Interviewer: Our target is the Cu/Ag efflux protein CusF from Roseiarcus, and the binder is a nanobody, numbered straight along its chain.
The target sequence is: MRRLRPVAMAIVALGLATSLAGGQEATSGIFAGHGRVEAVAPGTGALTIVHDDIEGFMPAMEMMYKVKTPDLSRDLRPGDAIDFKIDASTYTVIQVTRVLGAK
The starting nanobody is: QVQLVESGGGLAKPGGSLRLSCVATGTIFKIFKMGWYRQAPGKDRELVAEIFGRSYINYADSVKGRFTISRDDAKNAVYLQMSDLKSEDTAVYYCNIRDQSLLGGALDIGDYWGQGTRVTVSS

Predicted complex (target, then binder):
Amino acid sequence: MRRLRPVAMAIVALGLATSLAGGQEATSGIFAGHGRVEAVAPGTGALTIVHDDIEGFMPAMEMMYKVKTPDLSRDLRPGDAIDFKIDASTYTVIQVTRVLGAK
Amino acid sequence: QVQLVESGGGLAKPGGSLRLSCVATGTIFKIFKMGWYRQAPGKDRELVAEIFGRSYINYADSVKGRFTISRDDAKNAVYLQMSDLKSEDTAVYYCNIRDQSLLGGALDIGDYWGQGTRVTVSS
Repeated sequence: MRRLRPVAMAIVALGLATSLAGGQEATSGIFAGHGRVEAVAPGTGALTIVHDDIEGFMPAMEMMYKVKTPDLSRDLRPGDAIDFKIDASTYTVIQVTRVLGAK
Repeated sequence: QVQLVESGGGLAKPGGSLRLSCVATGTIFKIFKMGWYRQAPGKDRELVAEIFGRSYINYADSVKGRFTISRDDAKNAVYLQMSDLKSEDTAVYYCNIRDQSLLGGALDIGDYWGQGTRVTVSS
């Protein structure tokens, strides 16, 4: 079970907009994940991934993520198993490696 | 544009119950997180309960066994059933919903908050 920590108890991490009234904790940092590609968006390369638990960030689920550059997902296909790193504050994949012989 | 409307707050006695509701209206694409937060006077806002996806649920330790979060996808609604209320549950309760959309190939994350509903527990 993941627990929110007070380490980010400073002012709002993503946007000090009215939607984040008062004190808050936002997940930040770079997290490693493992999953399978469900879709790659044309143009932007955004990835829909069915992934395992990403401890401290997101439970096992299907989720869409941005890619830092379209090149990261250029050679990915639906069905590919991947290891990836994600910037939690922006929901952006910053590294991805296709896993050959995936388990 | 998305608007969240909370309801169900009010006065309760210790040991009592209240049910909070939050209904999202406007253009919703794919909600991936729904949650309730609270802020007591002079304190920081804290998580009360959250649902990731359809059924992955977390509760704050202080409310486990007393509060139950649930969702209704047909109504884009999230609920908080509060039972065995205590004076330390007195706070303004806020609904939060996170939504993701892929408009024109660009992923956007919507992070929406309600205006809050007050819960007061006193004898």
Everything said here about structure or binding is a computed prediction; none of these nanobodies has been made or tested in a laboratory. The first step combines K30H and F32M in CDR1 with Q100F in CDR3. Is the K30H + F32M + Q100F variant worth pursuing for binding?

Designer: No, it is predicted to bind far worse, so the starting design remains the baseline. There, the binder's F32 rests against the target's M63 and Y91. Its Q100 touches M63 and M64, and its side chain hydrogen-bonds to the backbone of M64. K30 only grazes E62. With the three mutations the model no longer settles on a trustworthy placement, so there are no new contacts to read. One likely factor is that phenylalanine at 100 cannot make the side-chain hydrogen bond that glutamine made, but the three changes can't be separated.

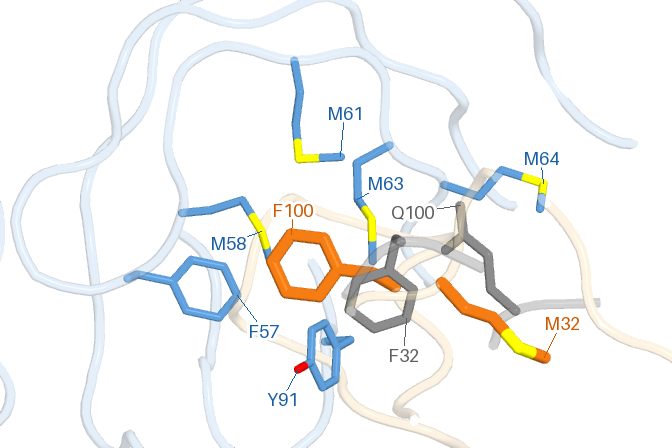
F32M and Q100F on the binder, drawn with the target's F57, M58, M61, M63, M64 and Y91; the old side chains are gray, the new ones orange and the target's residues blue. Each close-up shows one of several predicted models, with close polar atoms joined by dashes; only those that persist from model to model count as bonds in the text.

Interviewer: The next step puts F32L in CDR1 together with A106I and D111R in CDR3. Does F32L + A106I + D111R do anything to binding at all?

Designer: Yes, it weakens it by a large margin, according to the prediction, and the baseline is unchanged. F32 is the only one of the three with substantial contacts beforehand, against the target's M63 and Y91. A106 just brushes T44, and D111 has no lasting contact. Again the model finds no placement it can stand behind. Leucine is greasy but has no aromatic ring, which may matter beside Y91, though the other two mutations could share the blame.

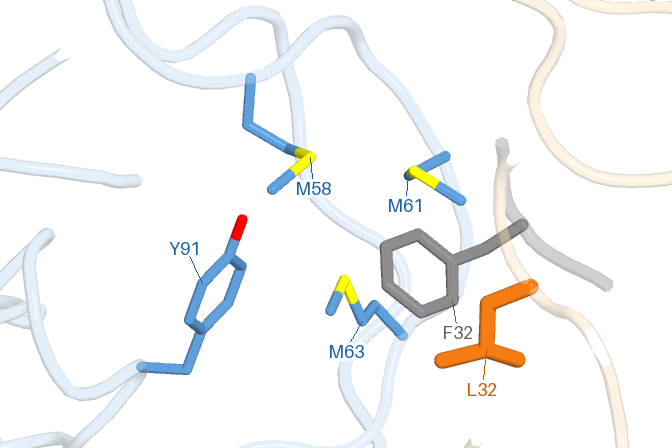
F32L on the binder, with the target's M58, M61, M63 and Y91.

Interviewer: Now F52G in CDR2 and L107S in CDR3. May I ask you to tell me whether the F52G + L107S variant binds the target less or more avidly than the baseline?

Designer: Far less avidly, by the model's estimate, so the baseline stands. The binder's F52 covers the target's M58 and P59, while L107 lies along M64, Y65 and K66. Glycine has no side chain to cover anything, and serine is small and polar. Losing greasy surface at two places at once probably explains why the predicted placement falls apart, but how much each loss costs is unknown.

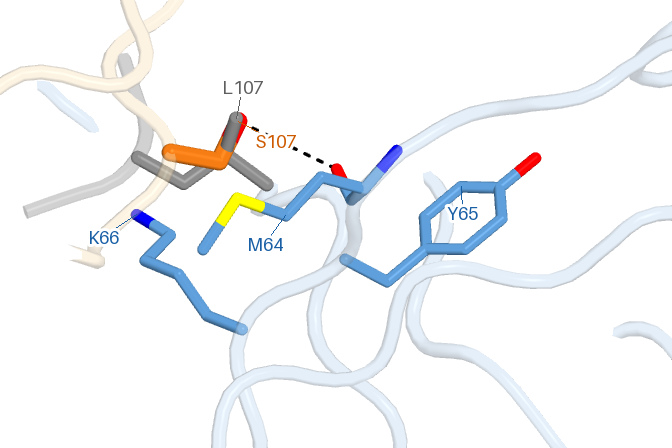
L107S on the binder, with the target's M64, Y65 and K66.

Interviewer: The next variant carries F32Q in CDR1, plus Q100E and G105T in CDR3. Is the F32Q + Q100E + G105T variant worth pursuing for binding?

Designer: No, it is expected to bind far worse, and the baseline doesn't move. The mutations replace F32 at M63 and Y91, Q100 at M63 and M64, and G105, which merely skims T44. No dependable placement comes out. A plausible reason is polarity: glutamine at 32 is a poor match for the greasy side of M63, and glutamate at 100 brings a negative charge to a spot held by a neutral side chain. The step doesn't tell us which change does the harm.

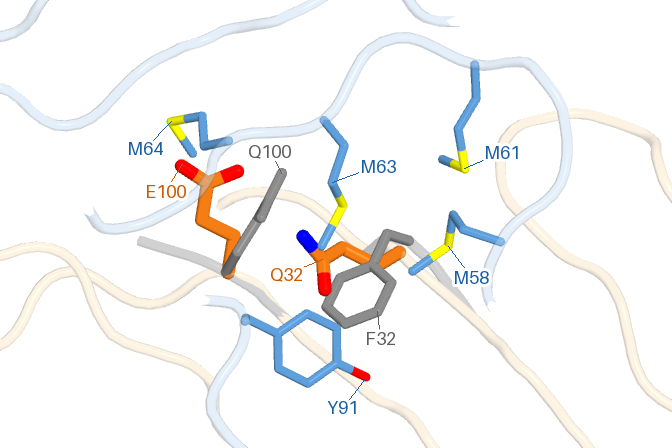
F32Q and Q100E on the binder, with the target's M58, M61, M63, M64 and Y91.

Interviewer: What about N58L in CDR2 with G105Q and L107W in CDR3? Does N58L + G105Q + L107W do anything to binding at all?

Designer: Yes, it weakens it greatly in the prediction, so we keep the baseline. N58 has no steady contact with the target and G105 only a slight one with T44, whereas L107 sits on M64, Y65 and K66. The placement is lost once more. Tryptophan is greasy, like leucine, but much bulkier, so it may not fit where leucine did. That is only an inference, since three residues changed together.

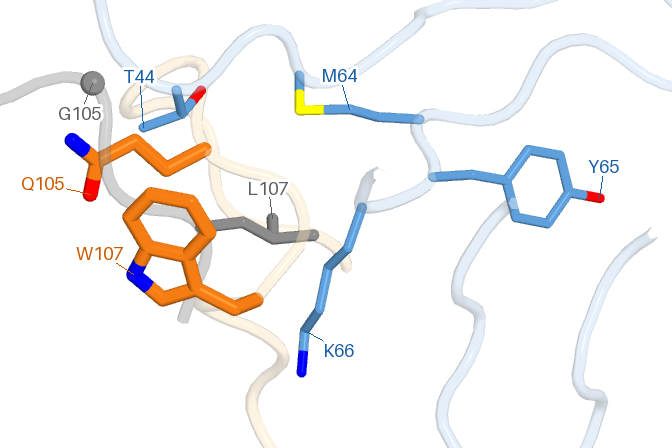
L107W and G105Q on the binder, with the target's T44, M64, Y65 and K66.

Interviewer: Next come F52V and Y56R, both in CDR2, with A106I in CDR3. May I ask whether the F52V + Y56R + A106I variant binds the target less or more avidly than the baseline?

Designer: More avidly, the model predicts, and this variant becomes the baseline. V52 still covers the target's M58 and P59, as F52 did. Residue 56 changes more: Y56 touched only P59, while R56 keeps that contact and adds a salt bridge to D53. Opposite charges meeting there is a likely source of the gain. The binder also shifts, though, so that K30's side chain hydrogen-bonds to the backbone of E62 and F32 reaches M58. I106 still only skims T44. The credit belongs to the set.

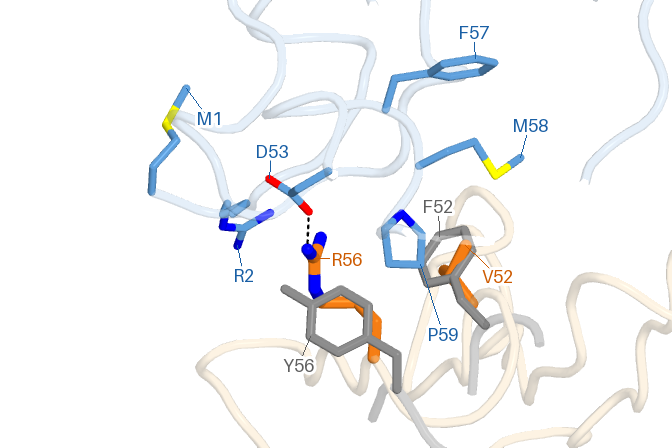
Y56R and F52V on the binder, with the target's M1, R2, D53, F57, M58 and P59.

Interviewer: From that baseline, the next step is F32I in CDR1, V52I in CDR2 and G105Y in CDR3. Is the F32I + V52I + G105Y variant worth pursuing for binding?

Designer: No, it is predicted to bind far worse, and the baseline stays put. F32 now touches the target's M58, M63 and Y91, V52 covers M58 and P59, and G105 hydrogen-bonds to T44 through its own backbone. None of this can be traced in the variant, because its placement is unreliable. Isoleucine at 32 again removes the aromatic ring, and tyrosine at 105 puts a large side chain where there was none. Either might be enough, but the step can't say.

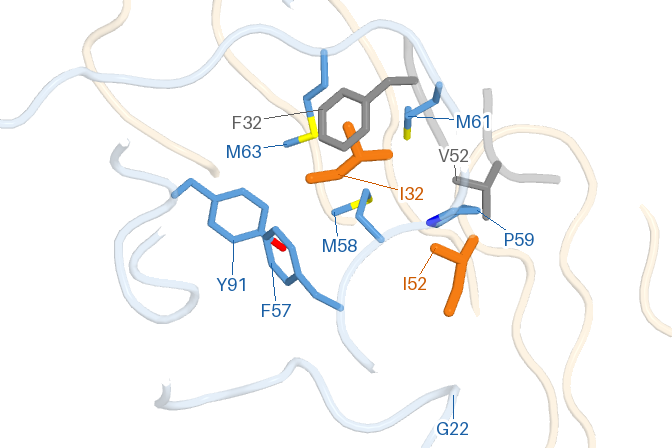
F32I and V52I on the binder, with the target's G22, F57, M58, P59, M61, M63 and Y91.

Interviewer: Then F29S in CDR1 and R98K in CDR3. Does F29S + R98K do anything to binding at all?

Designer: Yes, it strengthens it in the prediction, and the pair joins the baseline. The contacts don't explain why. Residue 29 has no steady contact with the target before or after. R98 hydrogen-bonds to Y91, and K98 keeps only a faint touch there, which on its face is a loss. The binder does shift slightly on the target, but no listed contact accounts for the improvement.

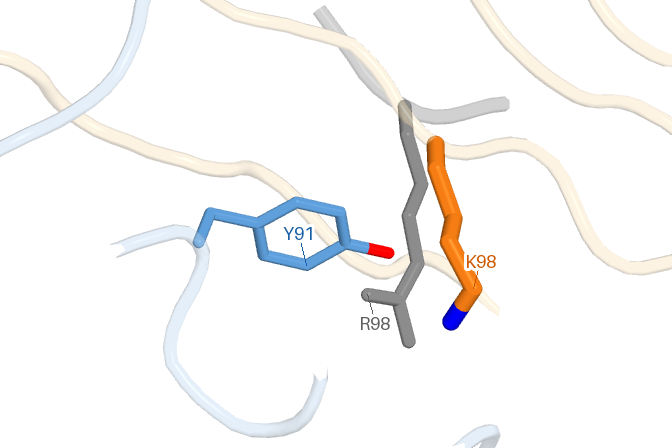
R98K on the binder, with the target's Y91.

Interviewer: The following step is K33L in CDR1 and L103V in CDR3. May I ask whether the K33L + L103V variant binds the target less or more avidly than the baseline?

Designer: More avidly, as modelled, so these two are carried forward as well. Here too the contacts offer little help. K33 grazes the target's T27 and L33 has no steady contact, while residue 103 has none in either form. The binder moves again, and the benefit may come from something other than direct contact, but that remains open.

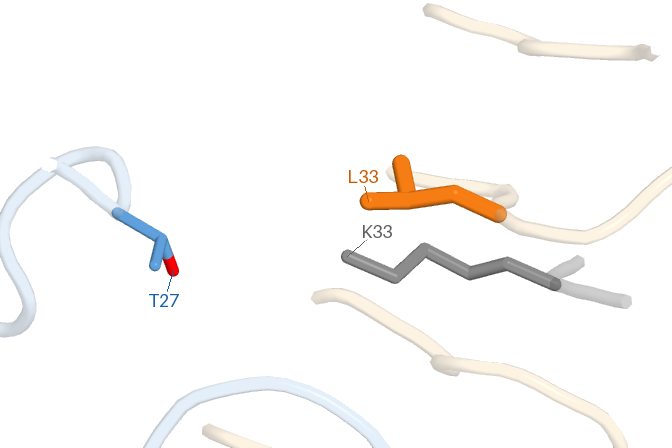
K33L on the binder, with the target's T27.

Interviewer: Now F32L returns in CDR1, this time with S55R and Y59W in CDR2. Is the F32L + S55R + Y59W variant worth pursuing for binding?

Designer: No, it comes out far worse in the prediction, and the baseline holds. S55 and Y59 have no steady contact with the target, so the contact at stake is F32's, with M58, M63 and Y91. The model again can't place the variant with confidence. Loss of the ring at 32 is a reasonable suspect, but a new positive charge at 55 and a bulkier residue at 59 were introduced too.

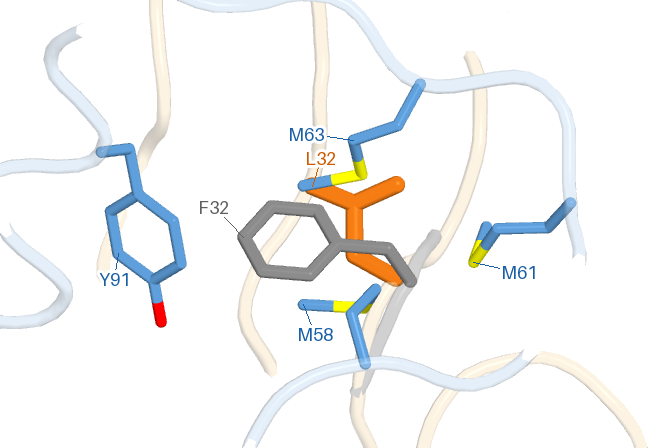
F32L on the binder, with the target's M58, M61, M63 and Y91.

Interviewer: The next pair is S55D in CDR2 and D99M in CDR3. Does S55D + D99M do anything to binding at all?

Designer: Not really, it's predicted to be neutral, and the baseline is kept. Neither position has a steady contact with the target before or after, which fits the flat result, even though the binder shifts a little. The two could also be cancelling each other out.

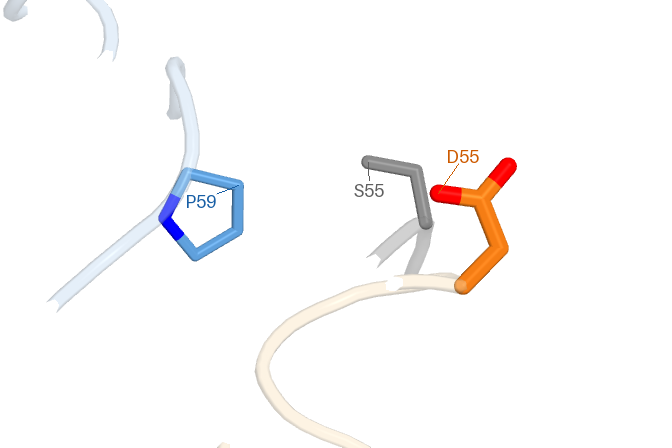
S55D on the binder, with the target's P59.

Interviewer: Next, Y59D in CDR2 and Q100R in CDR3. May I ask whether the Y59D + Q100R variant binds the target less or more avidly than the baseline?

Designer: Far less avidly, on the model's reckoning, so the baseline stays. Q100 touches the target's M63 and M64 and hydrogen-bonds to M64's backbone; Y59 has no steady contact. The variant gets no reliable placement. Arginine is longer than glutamine and charged, which probably suits that spot badly, though Y59D adds a charge of its own and can't be cleared.

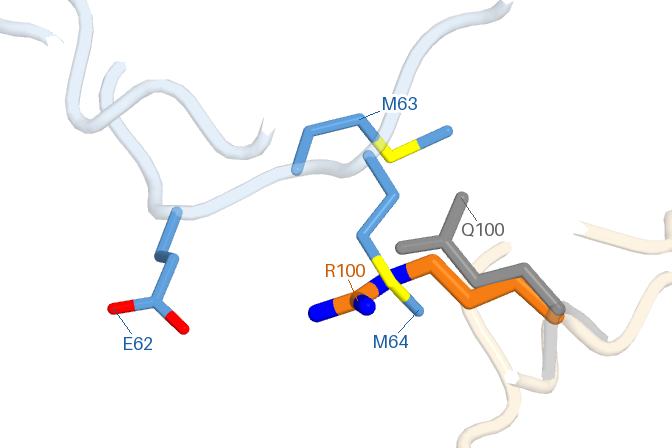
Q100R on the binder, with the target's E62, M63 and M64.

Interviewer: Now F32L in CDR1 with R56Y in CDR2, which puts the starting residue back at 56. Is the F32L + R56Y variant worth pursuing for binding?

Designer: No, it is expected to bind far worse, and the baseline remains. R56 holds the salt bridge to the target's D53 and also touches M58 and P59; F32 touches M58, M63 and Y91. Tyrosine carries no charge to pair with D53, and leucine has no ring. Both losses may count, but with no dependable placement they can't be weighed against each other.

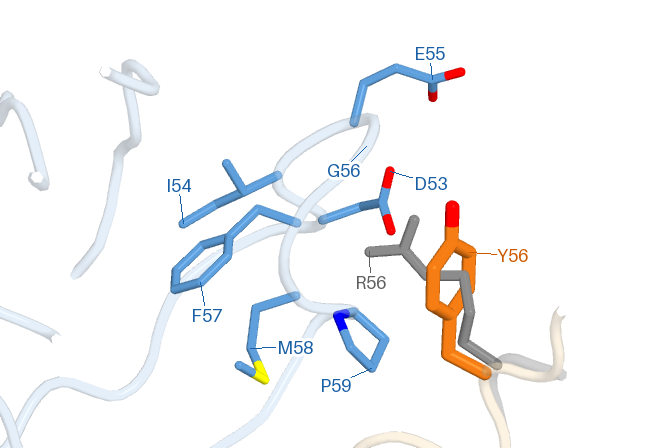
R56Y on the binder, with the target's D53, I54, E55, G56, F57, M58 and P59.

Interviewer: Then F32I in CDR1 and L107P in CDR3. Does F32I + L107P do anything to binding at all?

Designer: Yes, it weakens it severely in the prediction, so the baseline is untouched. This time the placement is readable. I32 keeps the target's M63 and Y91 but loses M58. P107 keeps M64 and K66, gives up Y65 and picks up A46. Nearby, L102 lets go of A41 while I106 gains K66. The contacts are reshuffled more than erased, so they only partly explain so large a drop.

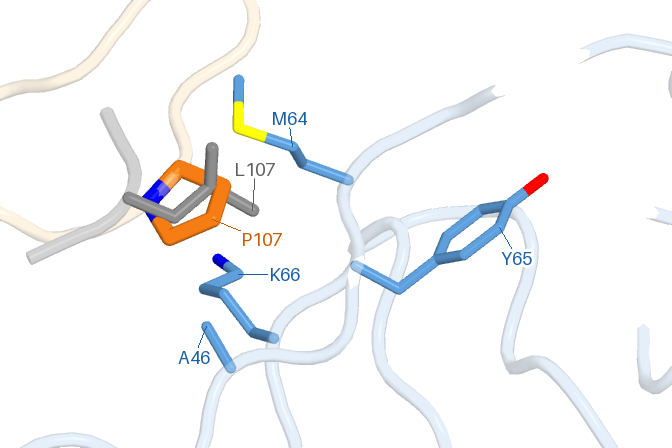
L107P on the binder, with the target's A46, M64, Y65 and K66.

Interviewer: Next is R56N in CDR2 with L102R and D111E in CDR3. May I ask whether the R56N + L102R + D111E variant binds the target less or more avidly than the baseline?

Designer: Far less avidly, the model says, and the baseline stands. N56 keeps only P59, losing M58 and the salt bridge to D53, as expected of a shorter, uncharged side chain. R102 still touches M64 but no longer A41. Residue 111 has no steady contact in either form. The losses at 56 and 102 arrive together, so their shares are unknown.

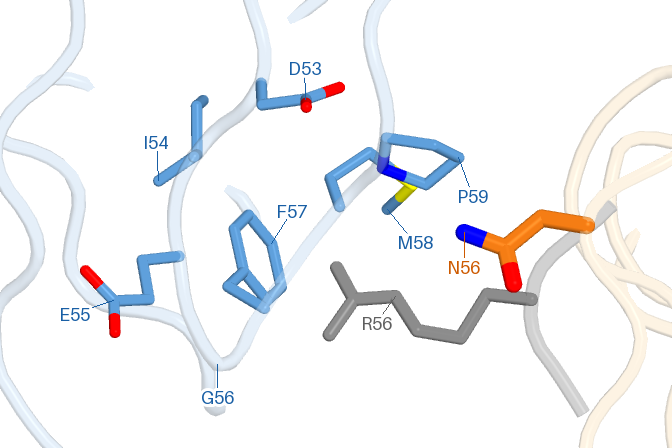
R56N on the binder, with the target's D53, I54, E55, G56, F57, M58 and P59.

Interviewer: And K30N in CDR1 with R56Y in CDR2: is the K30N + R56Y variant worth pursuing for binding?

Designer: No, it is predicted to bind worse, though the drop isn't among the large ones. The baseline is kept. N30 loses the hydrogen bond to the backbone of the target's E62 and only brushes M64. Y56 holds on to P59 but not M58 or the D53 salt bridge, and V52 lets go of M58 as well. Losing the charge pair is a likely part of the cost.

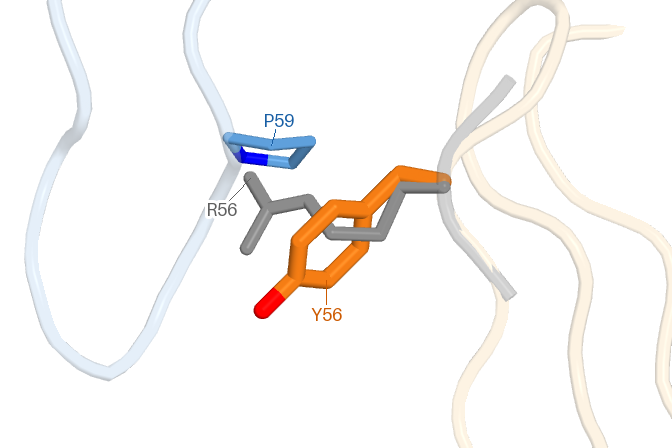
R56Y on the binder, with the target's P59.

Interviewer: Which design comes out best overall, then?

Designer: The baseline that has stood since K33L + L103V. It differs from the start by F29S, K33L, F52V, Y56R, R98K, L103V and A106I, and is predicted to bind far better than the start.
The best design is: QVQLVESGGGLAKPGGSLRLSCVATGTISKIFLMGWYRQAPGKDRELVAEIVGRSRINYADSVKGRFTISRDDAKNAVYLQMSDLKSEDTAVYYCNIKDQSLVGGILDIGDYWGQGTRVTVSS

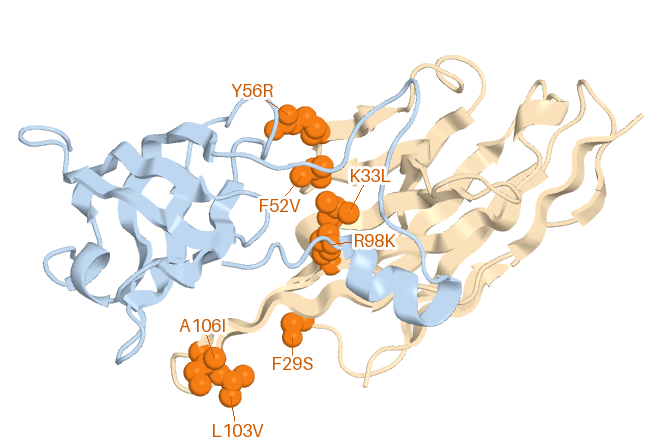
The whole complex, with the target in pale blue, the nanobody in pale orange and the side chains that differ from the start as orange spheres.

Interviewer: So what does this target want from a binder?

Designer: The predictions favor a greasy surface with a few well-placed polar contacts. At 32, keep phenylalanine against the target's M58, M63 and Y91: methionine, leucine, isoleucine and glutamine all came in variants that fell far behind, though never alone. At 107, keep leucine along M64, Y65 and K66; serine, tryptophan and proline all sat in losing sets. At 100, favor a neutral, polar glutamine at M63 and M64 over phenylalanine, glutamate or arginine.

In CDR2, the predictions favor arginine at 56, where it can pair with D53. Every variant that took it away did worse, always with another mutation alongside. Valine at 52 serves well over M58 and P59, while glycine and isoleucine appeared only in failing combinations. Lysine at 30 is worth keeping for its bond to E62's backbone, and leucine at 102 for A41 and M64. Leave 105 as glycine, since its backbone meets T44 and every larger residue tried there came in a losing set.

Avoid trading the greasy contacts for polar or badly sized side chains, and be wary of changing several contact residues at once. Finally, stay modest: the gains with F29S + R98K and K33L + L103V aren't explained by contacts at all.